# Mutating an antibody Fv against a GIN domain-containing protein

The target is an auto-transporter adhesin head GIN domain-containing protein from Flavobacteriaceae.

Target sequence: MLKRPILILLLLLSAHGLFAQKKVQKQWNASGIDTLWIDSDVVYKVRISEGGAESIDLITSIEGEYFEAVTVDTKITGRTLKIDTGFSPFFKPKNDKLAAHKVLSIEMILQVPENLAVVIRSKSASVSFKGSLSFLETALENGNCELMRFRGNARLYSVSGNITVDALSNVGGRAISEEGNMYNELELEGAYFIEAKSRRGSVSLRRFQQ

Starting heavy and light chains, each numbered sequentially: VH: QVQLVQSGAEVKKPGSSVKVSCKASGYDPTYAEIHWVRQAPGQGLEWMGWIISGVDLDQYNEKFKGRVTITADKSTSTAYMELSSLRSEDTAVYYCARELGVYLYWGQGTTVTVSS VL: DIQMTQSPSSLSASVGDRVTITCKASQNKNNLYAWYQQKPGKAPKSLISSTNRLHSGVPSRFSGSGSGTDFTLTISSLQPEDFATYFCQQDNDFHYTFGQGTKVEIK

Computed backbone of the complex, before any changes:
Amino acid sequence: MLKRPILILLLLLSAHGLFAQKKVQKQWNASGIDTLWIDSDVVYKVRISEGGAESIDLITSIEGEYFEAVTVDTKITGRTLKIDTGFSPFFKPKNDKLAAHKVLSIEMILQVPENLAVVIRSKSASVSFKGSLSFLETALENGNCELMRFRGNARLYSVSGNITVDALSNVGGRAISEEGNMYNELELEGAYFIEAKSRRGSVSLRRFQQ
Amino acid sequence: QVQLVQSGAEVKKPGSSVKVSCKASGYDPTYAEIHWVRQAPGQGLEWMGWIISGVDLDQYNEKFKGRVTITADKSTSTAYMELSSLRSEDTAVYYCARELGVYLYWGQGTTVTVSS
Amino acid sequence: DIQMTQSPSSLSASVGDRVTITCKASQNKNNLYAWYQQKPGKAPKSLISSTNRLHSGVPSRFSGSGSGTDFTLTISSLQPEDFATYFCQQDNDFHYTFGQGTKVEIK
């Protein structure tokens, strides 16, 4: 039988690989880009805030046993920057057995200019945004959408995730949920407009209180 | 600069199916909503349904009651509408429409004629 | 289902006239409204969304207004290029409905 100190050391060595992480940093000149497109079915969370006018900044944090196989693919077509994630084509987990509890956690943190349109589509992610934006569109499954101190136009969709907005002045909105709760403090008119629709999630549009 | 180009006119017999394509050319981010709308000769616009590509959100006009299916292929930027069990009343121009920002952009239309 | 009724179904007007087209929904369910222009043989073109939001590139002579079940499109000074059919559109509960159209003819 192993002594307790040796067993603890072996457990620490084994667990060390499970906390490995990778950060991918990218930056683009915002000049010539009017649309940011994020399409990922593996990202767990996207956090976006209004940043400076000159750049789009991305940090992708990747944790878990297979973190090295994750790819962050980017492409500029016309005036659109598209960001996808996926797995390396050579990555094939084989005979995955007792390690079936492996967790892959991918988070994106972005800073974007306020004049940008941002489009996010994901079966996996929750999204949060803080600040002002020309246009925000989200299409999510179970993930929640949270807009904080928001001023801008938006179309927010979910299957079952909750949609919550704290809106600044001059923002109108409509909240629709087929099966969830609806709460709307915003008028149906405004210089900016938010349309939030969920099939099963709750939708709450509130006026930000200073 | 988004242009939506639809497939060409079709002549179909009653009881058959038609599949109309709609490809975005030039700049194209995939959009949250893809709509199909038809217009019978001398008539108004009739909404058929919409989907959101990549998530499980769609809605169809119940008038068509399962005869219409809207799909999209993200790799080719192409949307499709298939209408089955065609009748003469389905003779119309079929439009795709896609949202970019606050605008709805329309394809040029596809004439489908159903006759024996 | 919400039904949309446009009035009038057609009208004739002179260049420079003020034209008003109305659209009435059968129910008030916090509906949002859009307006579309269609010229013969062409696809529809979006003019107004969210009741009163003019789309970019649409001339400022077009405006939308209304509340509840009654909505209007106004052309403040009709131009020769405004000869077209106009459609209102609303959605509720994920469904979309168009009005039957208003044909505007220039004398």

All structures and binding effects here are model predictions, not experimental findings.

## The heavy-chain loops

Trial 1. Following heavy p.Tyr27Val/p.Leu57Asp, the binder is predicted to bind far less tightly than the starting design. In CDR-H1, Tyr27 packs against and hydrogen-bonds to target Thr80, whereas the shorter valine makes no lasting contact. In CDR-H2, Leu57 rests on target Tyr157, Val159 and Arg199. Aspartate stays against the first two, adding a hydrogen bond to Tyr157 and a salt bridge to Arg199, but heavy Glu33 loses its hold on Tyr157. Either mutation could be responsible, and the starting sequence remains the working design.

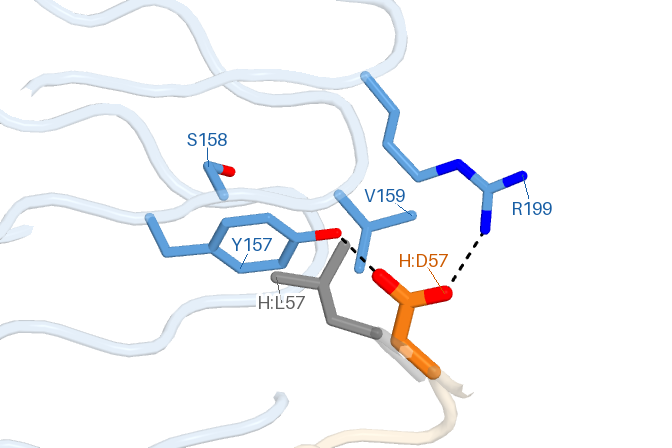
Heavy p.Leu57Asp beside target Tyr157, Val159 and Arg199, with the old side chain gray, the new one orange and target residues blue. These views use one predicted model apiece and draw its polar contacts as dashes; the text goes by what most predictions agree on, which may be fewer bonds.

Trial 2. Benchmarked against the working design, heavy p.Gly54Ile/p.Gly101Arg ranks far lower for predicted binding. Gly54 in CDR-H2 only grazes target Arg121 and Lys123, while the backbone of Gly101 in CDR-H3 hydrogen-bonds to target Arg155. The variant cannot be placed reliably on the target, so contacts offer no explanation. Crowding at 54 or charge repulsion at 101 is conceivable. Both glycines stay.

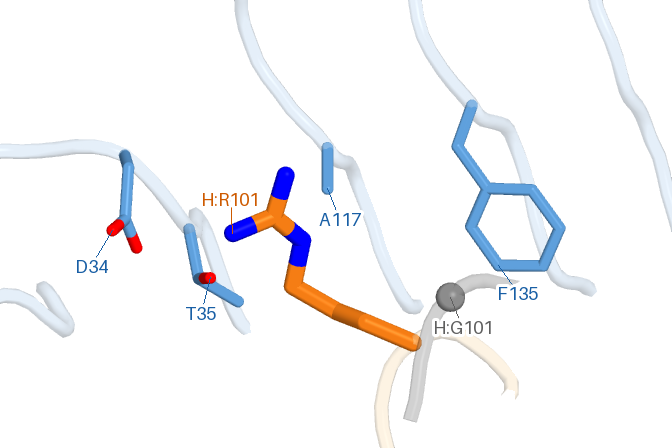
Heavy p.Gly101Arg with target Asp34, Thr35, Ala117 and Phe135.

Trial 3. Taken as a pair, heavy p.Tyr31Ala/p.Leu57Trp may well bind more tightly than the working design, according to the prediction. Position 31 in CDR-H1 hydrogen-bonds to target Arg121 through its backbone, and alanine preserves that bond. Trp57 keeps leucine's contacts with target Tyr157, Val159 and Arg199 and extends to Ser158, Lys197 and Ser198. A broad ring plausibly suits this patch, where it can lie against an aromatic residue and the hydrocarbon stems of basic side chains. Neither mutation is tested separately, so the credit is shared, and both enter the working design.

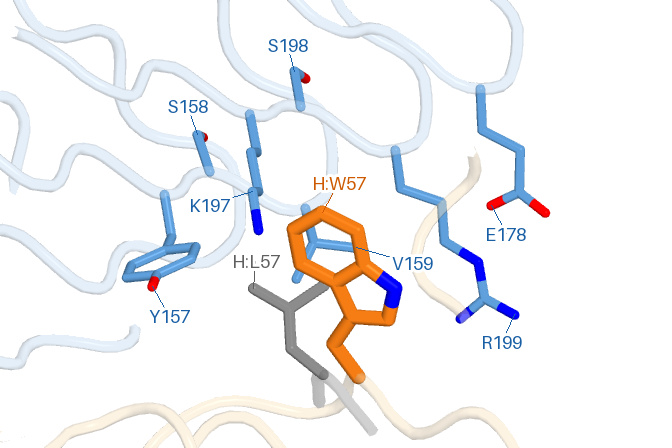
Heavy p.Leu57Trp among target Tyr157, Ser158, Val159, Lys197, Ser198 and Arg199.

Trial 4. For the heavy p.Ala32Gly variant, predicted binding improves. Glycine gives up alanine's packing on target Glu137 and Tyr157 but retains the backbone hydrogen bond to Glu137. Next door, heavy Ala31 now packs on Glu137 and bonds to it through its backbone, and heavy Ser53 gains a backbone bond to target Arg121. Removing the methyl group probably lets CDR-H1 settle closer to the target's strands. Gly32 is carried forward.

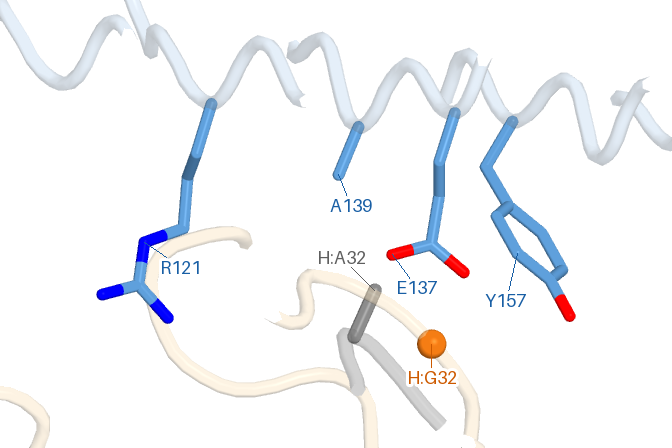
Heavy p.Ala32Gly near target Arg121, Glu137, Ala139 and Tyr157.

## Around target Arg155 and Trp37

Trial 5. With heavy p.Glu99Leu, the modelled complex seems more loosely bound. Glu99 in CDR-H3 packs on target Arg155, forms a salt bridge with it and hydrogen-bonds to target Tyr157, though it also sits near the like-charged target Glu137. Leucine keeps only the packing, and heavy Ala31 loses its contacts with Glu137. A purely hydrophobic side chain appears ill suited to these polar surroundings. The mutation is dropped.

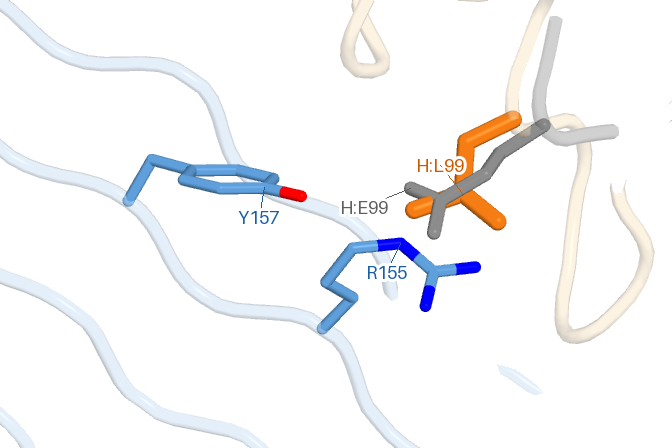
Heavy p.Glu99Leu beside target Arg155 and Tyr157.

Trial 6. The computed verdict on heavy p.Asp28Ile is inconsequential. Asp28 in CDR-H1 has no persistent target contact, and isoleucine merely brushes target Trp37. Heavy Tyr27 gains packing on Trp37, while light Asp91 loses a backbone bond to target Arg174. Position 28 seems peripheral, and the working design keeps aspartate.

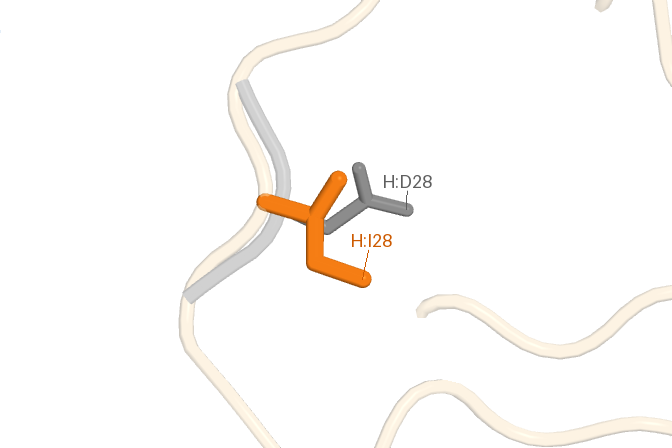
Heavy p.Asp28Ile, with no target residue near enough to be drawn.

Trial 7. Following heavy p.Gly101Glu, the binder is expected to bind about as tightly as the working design. The backbone bond to target Arg155 survives, and glutamate packs on target Phe135 while heavy Val102 loses that same contact. This looks like an even exchange. It also shows that position 101 can accommodate a side chain, so the trial 2 result probably reflects arginine in particular or Ile54. Gly101 stays.

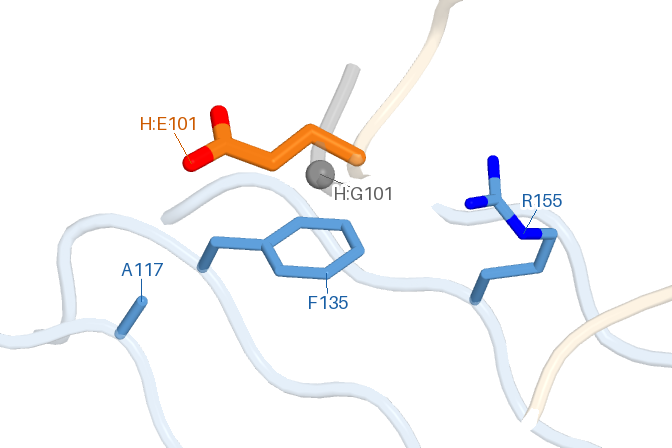
Heavy p.Gly101Glu with target Ala117, Phe135 and Arg155.

## Heavy CDR-H2, CDR-H1 and light CDR-L3

Trial 8. Compared with the working design, heavy p.Ser53Met/light p.Asp91Gln ranks far lower for predicted binding. Ser53 in CDR-H2 makes a backbone hydrogen bond to target Arg121, which methionine scarcely reaches. Asp91 in CDR-L3 forms salt bridges with target Arg174 and Lys197. Neutral glutamine avoids the like charge of target Glu195 but manages only a hydrogen bond to Arg174. Heavy Glu99 also loses its salt bridge to target Arg155. The lost charge pairs are a plausible cause, although methionine may contribute. Neither mutation is kept.

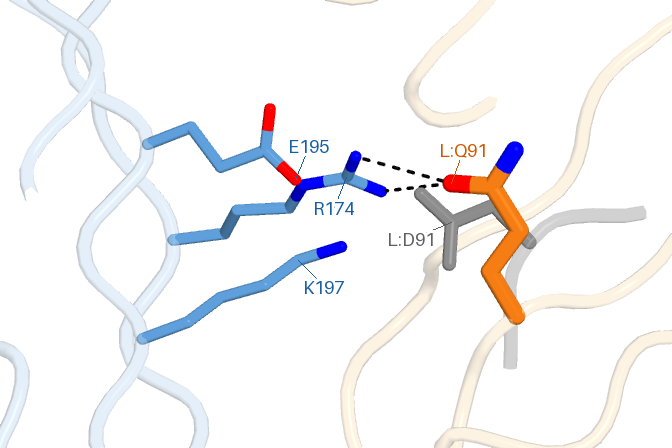
Light p.Asp91Gln beside target Arg174, Glu195 and Lys197.

Trial 9. Taken together, heavy p.Gly32Thr/p.Ser53Tyr may well bind far less tightly than the working design, the model suggests. Thr32 packs on and hydrogen-bonds to target Glu137, but heavy Ala31 loses the contacts it gained there with glycine. Tyr53 lies against target Arg121 without serine's backbone bond. Larger side chains may be holding both loops away from the target, though their effects cannot be separated. The working design is unchanged.

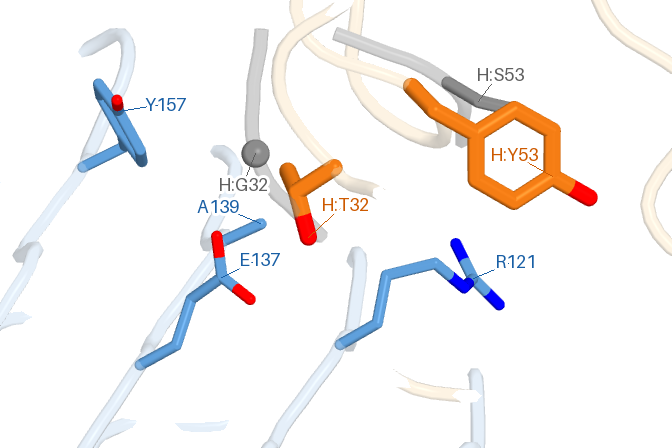
Heavy p.Gly32Thr/p.Ser53Tyr near target Arg121, Glu137, Ala139 and Tyr157.

Trial 10. For the heavy p.Glu99Gln variant, predicted binding persists essentially unchanged. Like leucine, glutamine packs on target Arg155 without the salt bridge or the hydrogen bond to target Tyr157, and it too removes the like charge near target Glu137. The salt bridge therefore seems dispensable. Glutamine differs from leucine in staying polar and leaving the heavy Ala31 contacts intact, which may explain why it is tolerated. Glu99 is retained.

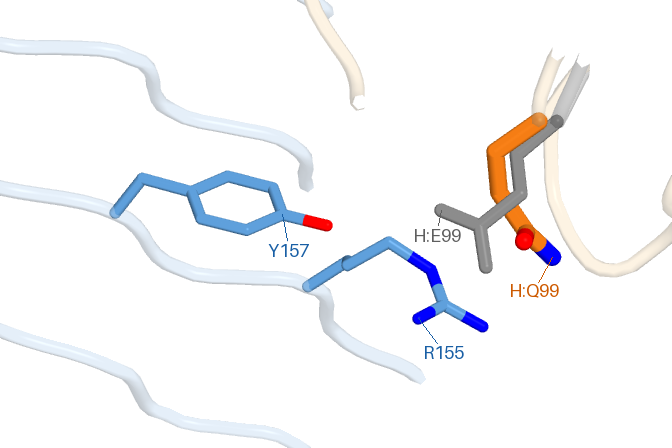
Heavy p.Glu99Gln beside target Arg155 and Tyr157.

Trial 11. With heavy p.Ser53Arg/light p.Phe94Pro, the modelled complex seems far more loosely bound. Arg53 loses the backbone bond to target Arg121 and only skims that residue and Ala139. Phe94 in CDR-L3 covers target Ile176, Ser177, Glu178 and Lys197, and proline holds none of them. Losing the aromatic ring is probably costly, but every larger residue tried at heavy 53 also accompanies a steep decline, always alongside another mutation. Both mutations are discarded.

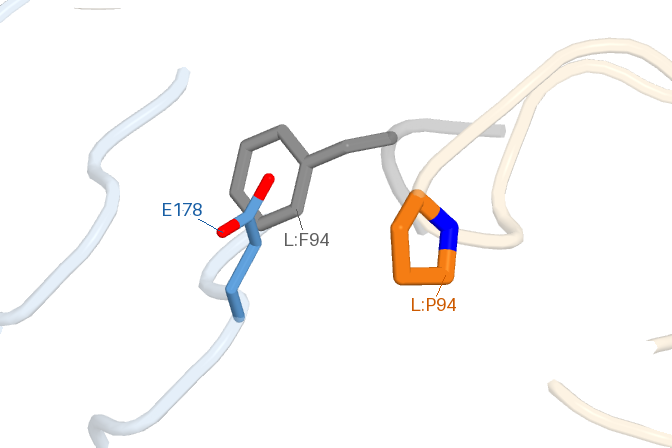
Light p.Phe94Pro near target Glu178, with the old binder laid onto the new pose.

## Heavy CDR-H1 against the target's strands

Trial 12. The computed verdict on heavy p.Pro29Phe is detrimental. Proline and phenylalanine both pack on target Trp37, so the larger ring gains no new partner, and farther away heavy Val102 loses target Phe135. These contacts do not clearly explain the decline, though proline may help fix the loop's shape. Pro29 stays.

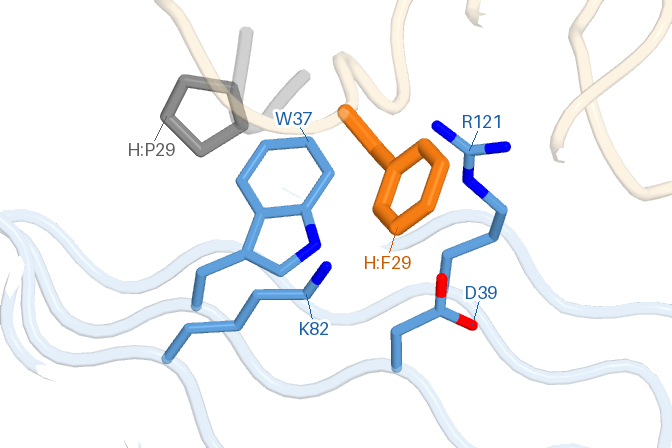
Heavy p.Pro29Phe with target Trp37, Asp39, Lys82 and Arg121, the old binder laid onto the new pose.

Trial 13. Following heavy p.Gly32Arg, the binder is predicted to bind far less tightly. Arginine packs on target Arg121, Glu137, Ala139 and Tyr157 and forms a salt bridge with Glu137. Yet glycine's backbone bond disappears, heavy Ala31 loses Glu137, and heavy framework Lys74 loses its salt bridge to target Asp41. Together with the alanine and threonine results, this suggests that a close backbone approach matters more here than added side-chain contacts. Gly32 remains.

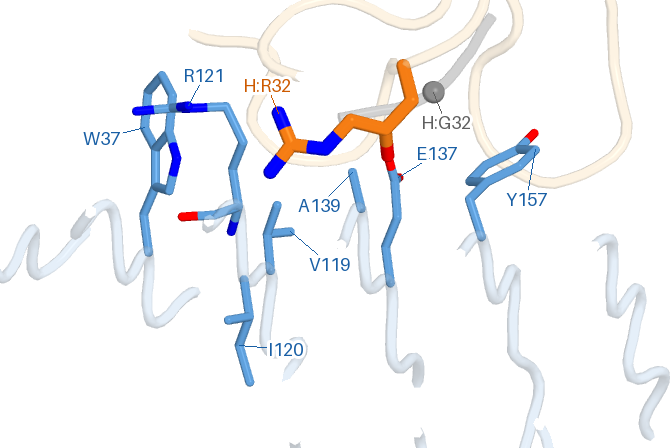
Heavy p.Gly32Arg among target Arg121, Glu137, Ala139 and Tyr157.

Trial 14. Set against the working design, heavy p.Ala31Ile/light p.Arg53Val ranks lower for predicted binding. Ile31 keeps the backbone bond to target Glu137 but shifts its packing from that residue to target Val119 and Arg121. Light Arg53 in CDR-L2 hydrogen-bonds to target Asn153 and the backbone of Ala191, and valine, short and nonpolar, loses both. Those lost bonds could account for the decline, as could the extra bulk at heavy 31. Neither mutation is adopted.

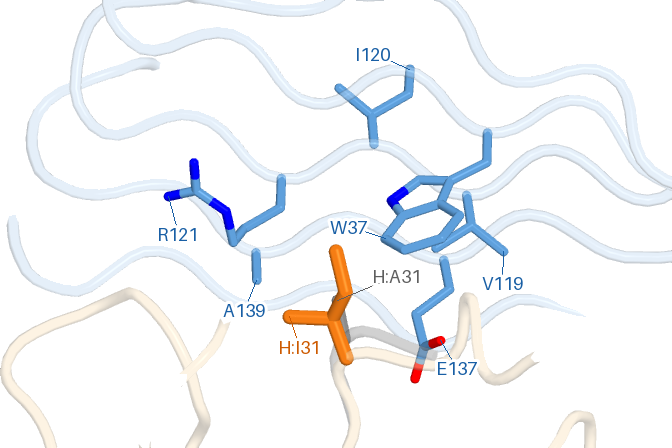
Heavy p.Ala31Ile near target Val119, Arg121 and Glu137.

## The whole interface

The best design carries heavy p.Tyr31Ala/p.Ala32Gly/p.Leu57Trp. It ranks far above the start for predicted binding, and its interface is modelled with confidence.

Final sequence: VH: QVQLVQSGAEVKKPGSSVKVSCKASGYDPTAGEIHWVRQAPGQGLEWMGWIISGVDWDQYNEKFKGRVTITADKSTSTAYMELSSLRSEDTAVYYCARELGVYLYWGQGTTVTVSS VL: DIQMTQSPSSLSASVGDRVTITCKASQNKNNLYAWYQQKPGKAPKSLISSTNRLHSGVPSRFSGSGSGTDFTLTISSLQPEDFATYFCQQDNDFHYTFGQGTKVEIK

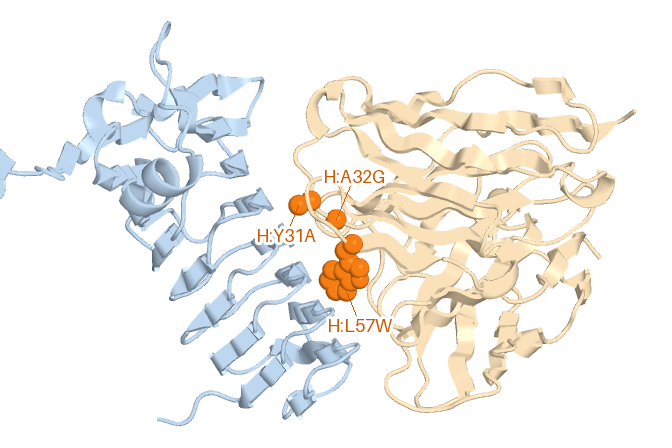
The final complex, with the target pale blue, the binder pale orange and side chains that differ from the start as orange spheres.

The predictions favor a compact heavy CDR-H1 whose backbone reaches target Glu137. Glycine at heavy 32 has the most direct support, accompanied by alanine at 31 and proline at 29 against target Trp37. Heavy 99 does best with a polar residue, glutamate or glutamine, beside target Arg155. Heavy 28 and 101 tolerate isoleucine and glutamate respectively, without predicted gain.

Evidence from paired mutations is less certain. It favors tryptophan at heavy 57 across the target patch of Tyr157, Val159 and Arg199, tyrosine at heavy 27 on target Thr80, and a small serine at heavy 53 by target Arg121. On the light chain, it favors an acid at 91 between target Arg174 and Lys197, an aromatic ring at 94 over target Ile176, and a long hydrogen-bond donor at 53 for target Asn153.

The predictions argue against bulk at heavy 32 and probably heavy 53, leucine at heavy 99, phenylalanine at heavy 29, and the combination of heavy Ile54 with Arg101. Above all, they disfavor new side-chain contacts that come at the expense of the backbone hydrogen bonds to target Glu137.